Mutating an antibody Fv against a Parcubacteria carrier domain

The target is a carrier domain-containing protein from the unclassified Parcubacteria group, possibly a single domain of a longer chain. Its site combines helices and loops, with hydrophobic side chains lying among charged ones.

Target sequence: MEIKNKIKEYLEKETQRKIESETENLIEAGVLDSFSMIKLIAYIESELKIPVKMEDLSPDNFNSIVSISKTIESHGKKR

Starting Fv: VH: QVQLVESGGGVVQPGRSLRLSCASSGFTFSDYAMHWVRQPPGKGLEWVAFISKDGSIKYYSDSVKGRFTISRDNSKNTVYLQMNSLRAEDTALYYCARISYGSSDSDYRDYWGQGTLVTVSS VL: EIVLTQSPSSLSASVQDRVTITCRASQVILLWLAWFQQKPGKAPKLLIYAASKLASGVPSRFRGSGSGTDFTLTISSLQPEDFATYYCQQNLSFRLTFGGGTKVDIK

Predicted starting complex, target first:
Amino acid sequence: MEIKNKIKEYLEKETQRKIESETENLIEAGVLDSFSMIKLIAYIESELKIPVKMEDLSPDNFNSIVSISKTIESHGKKR
Amino acid sequence: QVQLVESGGGVVQPGRSLRLSCASSGFTFSDYAMHWVRQPPGKGLEWVAFISKDGSIKYYSDSVKGRFTISRDNSKNTVYLQMNSLRAEDTALYYCARISYGSSDSDYRDYWGQGTLVTVSS
Amino acid sequence: EIVLTQSPSSLSASVQDRVTITCRASQVILLWLAWFQQKPGKAPKLLIYAASKLASGVPSRFRGSGSGTDFTLTISSLQPEDFATYYCQQNLSFRLTFGGGTKVDIK
Repeated sequence: MEIKNKIKEYLEKETQRKIESETENLIEAGVLDSFSMIKLIAYIESELKIPVKMEDLSPDNFNSIVSISKTIESHGKKR
Repeated sequence: QVQLVESGGGVVQPGRSLRLSCASSGFTFSDYAMHWVRQPPGKGLEWVAFISKDGSIKYYSDSVKGRFTISRDNSKNTVYLQMNSLRAEDTALYYCARISYGSSDSDYRDYWGQGTLVTVSS
Repeated sequence: EIVLTQSPSSLSASVQDRVTITCRASQVILLWLAWFQQKPGKAPKLLIYAASKLASGVPSRFRGSGSGTDFTLTISSLQPEDFATYYCQQNLSFRLTFGGGTKVDIK
């Protein structure tokens, strides 16, 4: 299953909010706040088994399904 | 070309109400969350309230919770702040702002209005 | 609440001096820190986004650094137009918070 689909399903379940598109800015929509961001990082690391580096945790890397997926699919900086 | 214009400020007595408006232009207003931020004269910046792009999520600072209500009308490209039970400590210049949250704003810009002054005095 | 402690509260410096302003967060805020410049009678202007990214149209003498809880704004060669008050701001939480500000006076 595509990483994008797993993240979308997780966030919709966790927040009880529908995500309209994979490019939707989740912060502007109120889907991602500080609490849901921490839970998302835990989900990515513990369930998806993908390490997340502190230097990748910026708004522009974590504001949409697409940006989150691209960020975590790269090896730290690149795979 | 992006413009935010606040209005509705004035001088009022404690316990009274005011309604602030922030009219926007030059961007797709319904795609963006909005904030109110205030600055008491001679003092620093203090966040007041947040509203998500569709209006479904709202947050308030503890100093105004229960007294202020943020709302928006996306058909009018306007965000509002209803201020009830005003106190002297609410005296400030009130800004509305669109804060940058990345990617679709690759220019890394915030947009702020010029502010509207609220003075609460006996 | 995420408290930002900004220091110093004021400073005076000469043109071409290197100026450093610090901002410490009460909890980890990742890279979600911005720096603003505010001149008297004007709205705040964004300088630095995501701790270290230079905002559009901002001179390269401004530099942001840090992550987690400790952040720094550096002006590498102070210019007369840099007389202003500077604020840090976190936006990890929708409940934004600001530092107390640093007033920079040019000698």

Residues are numbered sequentially along each chain, not by an antibody convention. All structures and binding changes here are computed, and none is confirmed by measurement. Each mutant is made from, and compared with, the best design so far, called the parent.

The first mutant is light-chain L31F. This CDR-L1 leucine packs against target E55, L57 and S58 and forms a backbone hydrogen bond with L57. The predicted result is that binding deteriorates sharply. No reliable pose emerges, perhaps because a rigid ring cannot fit where the two backbones approach so closely.

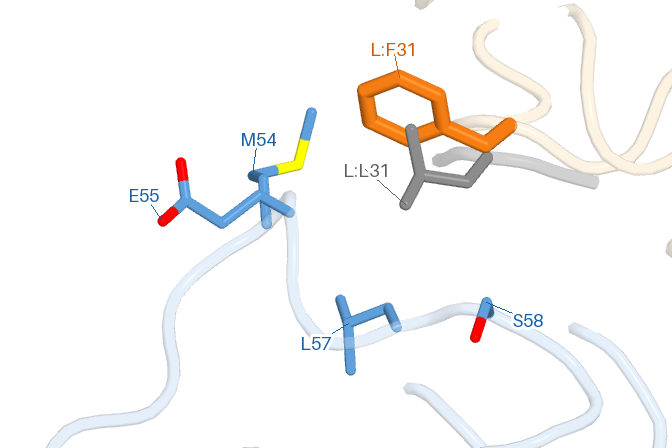
Light-chain L31F beside target M54, E55, L57 and S58, with the old side chain in gray, the new one in orange and the target in blue. Here and below, any dashes link polar atoms that lie close in one sampled model; the description keeps to bonds found in a majority of the models.

Heavy-chain A33Y changes a CDR-H1 alanine that rests against target E28 and hydrogen-bonds to it through the backbone. Taken on its own, the mutation appears in the model to disfavor binding strongly. The Fv cannot be placed with confidence, suggesting that there is too little room for tyrosine.

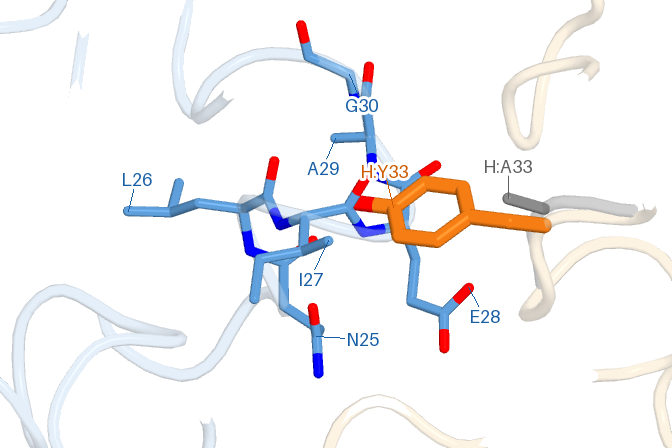
Heavy-chain A33Y, overlaid on the parent's pose, near target residues N25 to G30.

Light-chain S93D alters a CDR-L3 serine that only grazes target S34. In silico, affinity improves over the parent. The aspartate also only grazes S34, so the contacts do not explain the gain. This mutant becomes the parent.

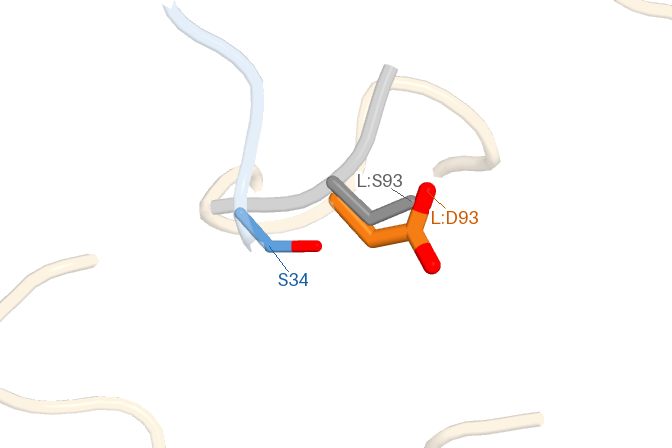
Light-chain S93D beside target S34.

Heavy-chain Y101R replaces a CDR-H3 tyrosine that lies against target I27 and E28 while its backbone hydrogen-bonds to N25 and N63. The mutant is predicted to bind far less tightly than the parent. Its pose is uncertain. Although arginine could pair with E28, it is probably a poor substitute for a ring covering I27.

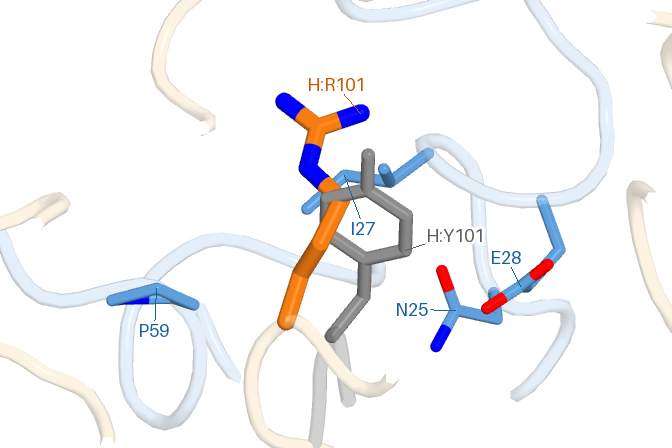
Heavy-chain Y101R with target N25, I27, E28 and P59.

The next mutant is heavy-chain I57Y + light-chain F94V. The CDR-H2 isoleucine touches target R17 and G30, and the CDR-L3 phenylalanine touches target I27, G30, L32 and D33. By the calculation, binding deteriorates. Of these partners, the tyrosine keeps only R17 and the valine only I27, and heavy-chain K53 loses its salt bridge to target E24. These losses may outweigh small packing gains elsewhere, but neither mutation can be blamed individually.

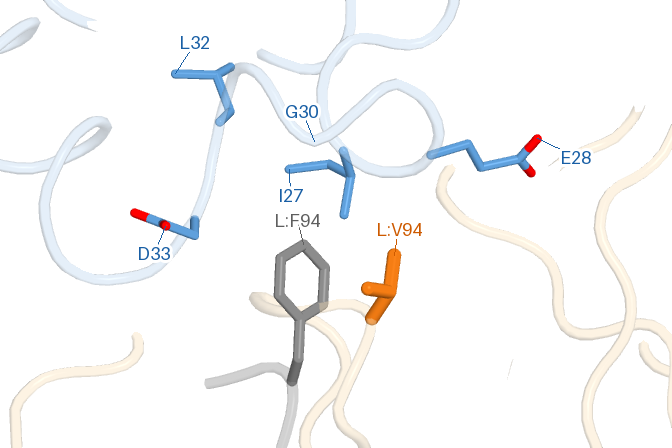
Light-chain F94V with target I27, E28, G30, L32 and D33.

Light-chain L30D changes a CDR-L1 leucine that nestles against target M54 and L57. The prediction has this mutation strongly disfavoring binding. No dependable complex is found, plausibly because a carboxylate must shed water to sit against a hydrophobic patch that offers it no partner.

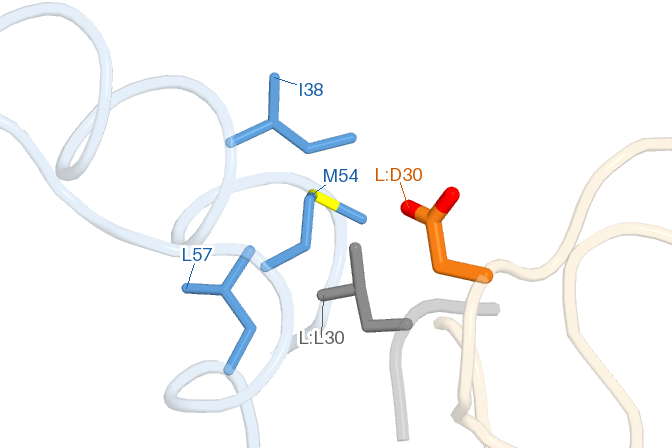
Light-chain L30D near target I38, M54 and L57.

Light-chain L30E + D93H changes the same leucine, along with the aspartate that brushes target S34. Computed affinity falls far below the parent's, and the pose is again unresolved. An acid against target M54 and L57 is a likely cause, given L30D, but the histidine may contribute.

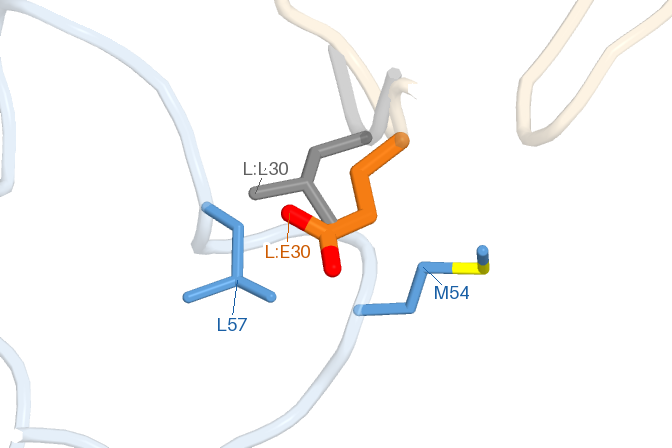
Light-chain L30E beside target M54 and L57.

In heavy-chain G102L + light-chain W32R, the CDR-H3 glycine has a backbone hydrogen bond to target N63. The CDR-L1 tryptophan packs against target I27, M37, S58 and P59 and hydrogen-bonds to the L57 backbone. This mutant is expected to bind much less tightly, and it yields no trustworthy pose. Arginine may be unable to replace the broad indole surface, or leucine may distort a loop that needs glycine; the pair does not distinguish these causes.

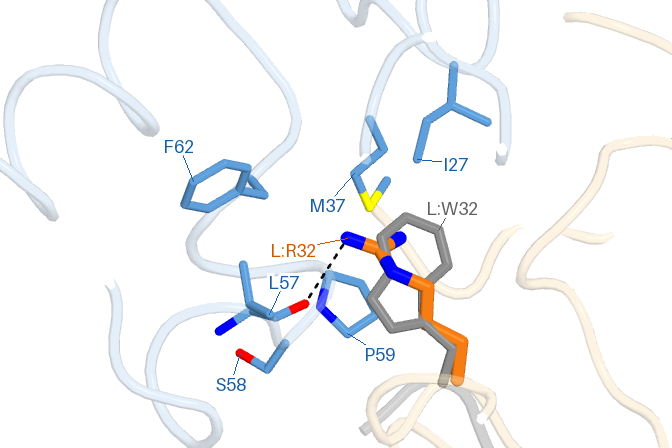
Light-chain W32R among target I27, M37, L57, S58, P59 and F62.

Heavy-chain A33M returns to the alanine against target E28. Modelled binding deteriorates greatly, with no credible placement of the Fv. Flexible methionine thus fares like rigid tyrosine, which points to size as the limit here.

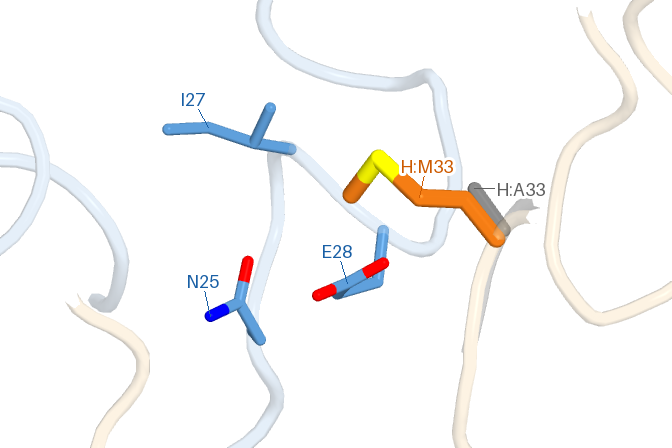
Heavy-chain A33M, overlaid on the parent's pose, with target N25, I27 and E28.

Heavy-chain S52F replaces a CDR-H2 serine in glancing contact with target E28, A29 and G30. Taken alone, it is predicted to disfavor binding heavily. The model settles on no clear pose, possibly because a stiff, nonpolar ring suits neither the shape nor the polarity of this spot.

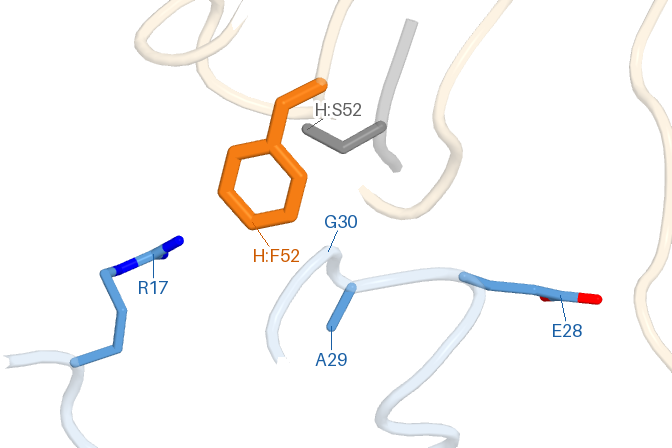
Heavy-chain S52F with target R17, E28, A29 and G30.

Heavy-chain S52R + light-chain L30F changes that serine together with the leucine on target M54 and L57. In silico, affinity rises above the parent's. The arginine forms a salt bridge with target E24, hydrogen-bonds to the backbones of K18 and A29, and packs against A29. The phenylalanine keeps M54 and L57 and extends to I41. Meanwhile heavy-chain Y59 gains a hydrogen bond to target R17, and heavy-chain K53 gives up its bonds to target E24 and E28. Both new side chains seem well matched to their surroundings, so the credit cannot be divided. Both are carried forward.

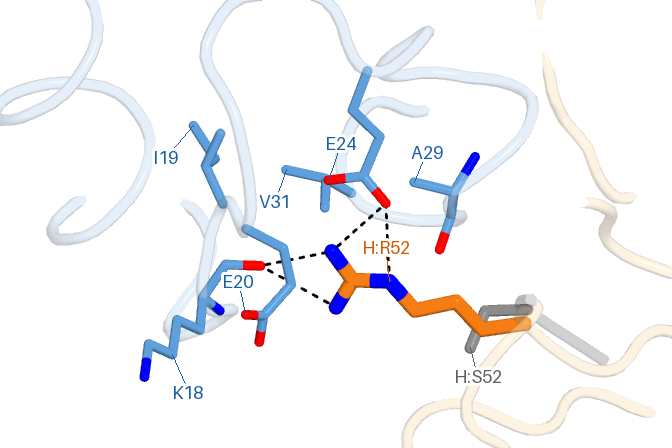
Heavy-chain S52R, with the old binder overlaid on the new pose, near target K18, E20, E24 and A29.

Light-chain D93S restores the original serine. In the current parent, the aspartate hydrogen-bonds to the side chain and backbone of target S34 and packs against D33, despite their like charges. The mutant is predicted to bind less tightly. Serine merely skims target I27, and heavy-chain Y59 loses its bond to target R17. The S34 hydrogen bonds appear to be worth the nearby repulsion, and aspartate stays.

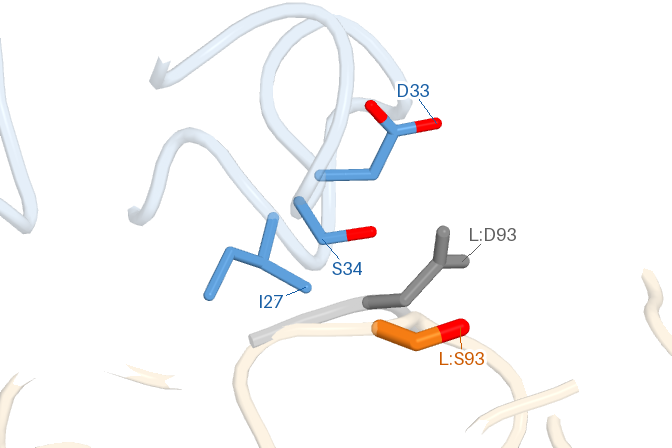
Light-chain D93S with target I27, D33 and S34.

Light-chain F94P changes a phenylalanine that now packs only against target G30. The computed outcome is that binding improves. Proline touches both G30 and D33, and heavy-chain Y59 now packs against target G30 and hydrogen-bonds to its backbone. The compact ring may stiffen CDR-L3 while leaving room for that tyrosine. This mutant becomes the parent.

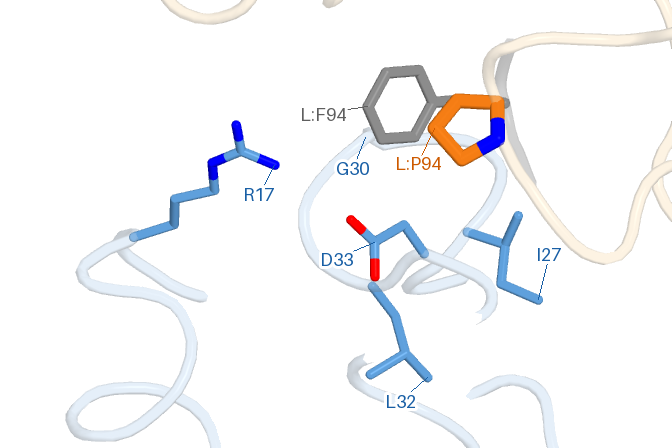
Light-chain F94P with target R17, I27, G30, L32 and D33.

Heavy-chain R52K replaces the arginine that pairs with target E24 and bonds to the K18 and A29 backbones. In the model, the mutation appears roughly binding-neutral. Lysine keeps only the packing against A29, while heavy-chain A33 gains a backbone hydrogen bond to target E28. Arginine's particular bonds therefore seem dispensable when a positive charge remains. The parent is retained.

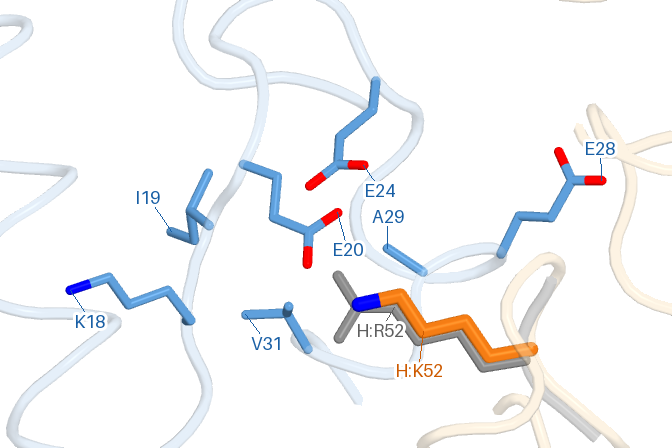
Heavy-chain R52K near target K18, E20, E24, E28 and A29.

Heavy-chain R52Q replaces the same arginine with a neutral amide. Calculated affinity drops steeply relative to the parent. Glutamine still packs against target A29 and bonds to its backbone, but the links to E24 and K18 disappear, and heavy-chain F50 and Y59 lose contacts too. Set beside lysine, this suggests that positive charge is what matters near these target glutamates.

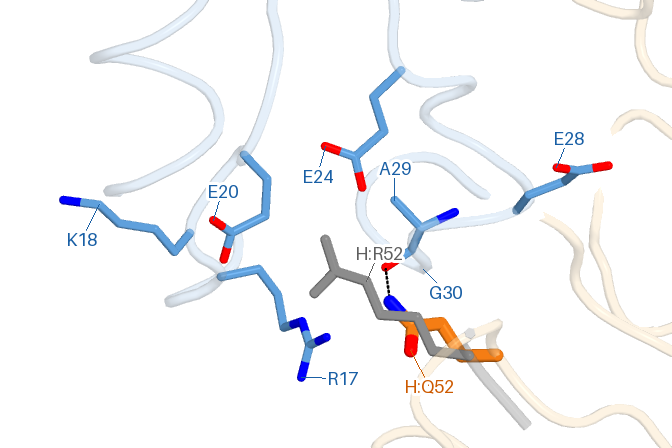
Heavy-chain R52Q near target K18, E20, E24, E28 and A29.

Light-chain Q27H alters a CDR-L1 glutamine at the fringe of target S34. The mutant is predicted to bind about as tightly as the parent. Histidine makes no lasting contact, so this position probably contributes little, and the mutation is not kept.

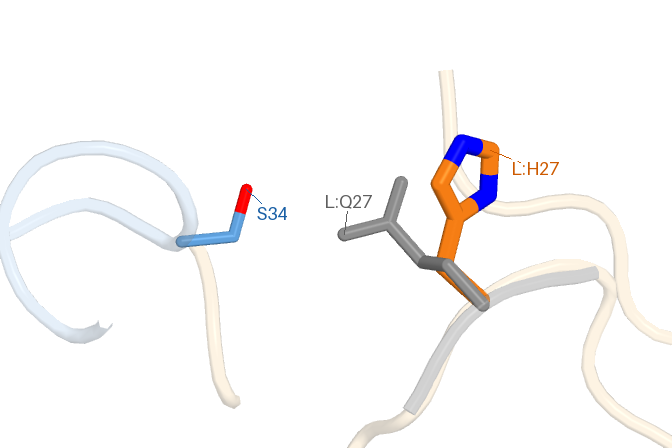
Light-chain Q27H near target S34.

Heavy-chain I99D changes a CDR-H3 isoleucine with no persistent target contact. Predicted binding deteriorates severely. Aspartate does not engage the target either, but contacts shift elsewhere: heavy-chain F50 leaves target A29 and G30, and heavy-chain R52 loses its bond to target K18. The isoleucine may support the binding loops from within the Fv, where a charge would be disruptive.

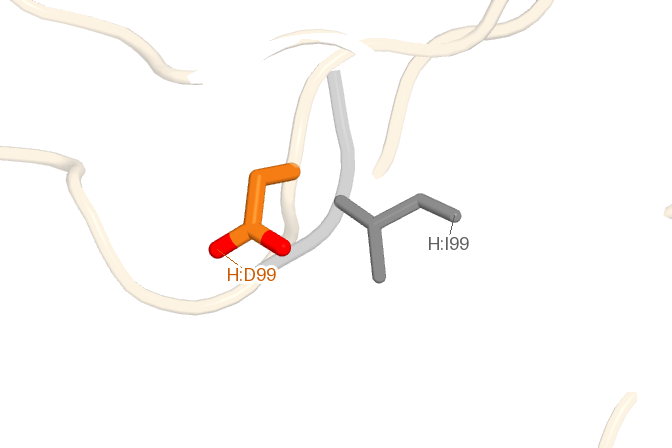
Heavy-chain I99D, with the old binder overlaid on the new pose and no target residue close enough to be drawn.

The best design overall carries heavy-chain S52R and light-chain L30F + S93D + F94P. It is predicted to bind far better than the starting Fv, with a confidently modelled interface.

Final Fv: VH: QVQLVESGGGVVQPGRSLRLSCASSGFTFSDYAMHWVRQPPGKGLEWVAFIRKDGSIKYYSDSVKGRFTISRDNSKNTVYLQMNSLRAEDTALYYCARISYGSSDSDYRDYWGQGTLVTVSS VL: EIVLTQSPSSLSASVQDRVTITCRASQVIFLWLAWFQQKPGKAPKLLIYAASKLASGVPSRFRGSGSGTDFTLTISSLQPEDFATYYCQQNLDPRLTFGGGTKVDIK

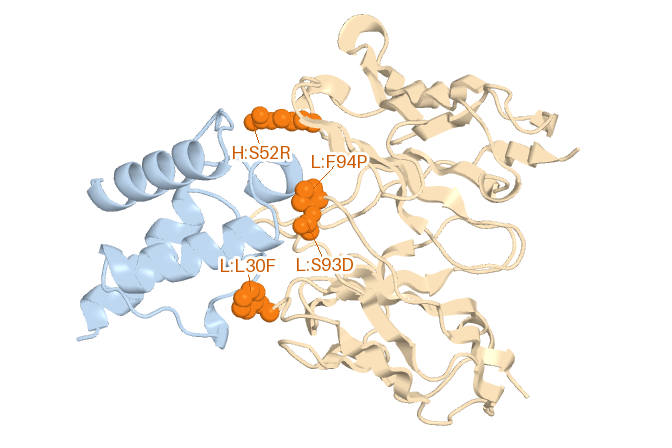
The final complex, with the target in pale blue, the binder in pale orange and side chains that differ from the start as orange spheres.

For this target, the predictions favor hydrophobic cover on its nonpolar surface: light-chain F30 on target I41, M54 and L57, light-chain W32 across target I27, M37, P59 and F62, and heavy-chain Y101 on target I27. Near target E24, they favor arginine or lysine at heavy-chain 52, flanked by heavy-chain F50 and Y59 around target G30. Near target D33 and S34, they favor a hydrogen-bonding aspartate at light-chain 93 and a compact proline at 94. Light-chain K53 and R95 complete the interface with salt bridges to target D60 and D33.

The predictions argue against enlarging heavy-chain A33 or light-chain L31, putting an acid at light-chain 30, or exchanging heavy-chain R52 for a neutral residue. They also discourage placing charge at heavy-chain 101 or 99, even though the latter makes no steady contact with the target.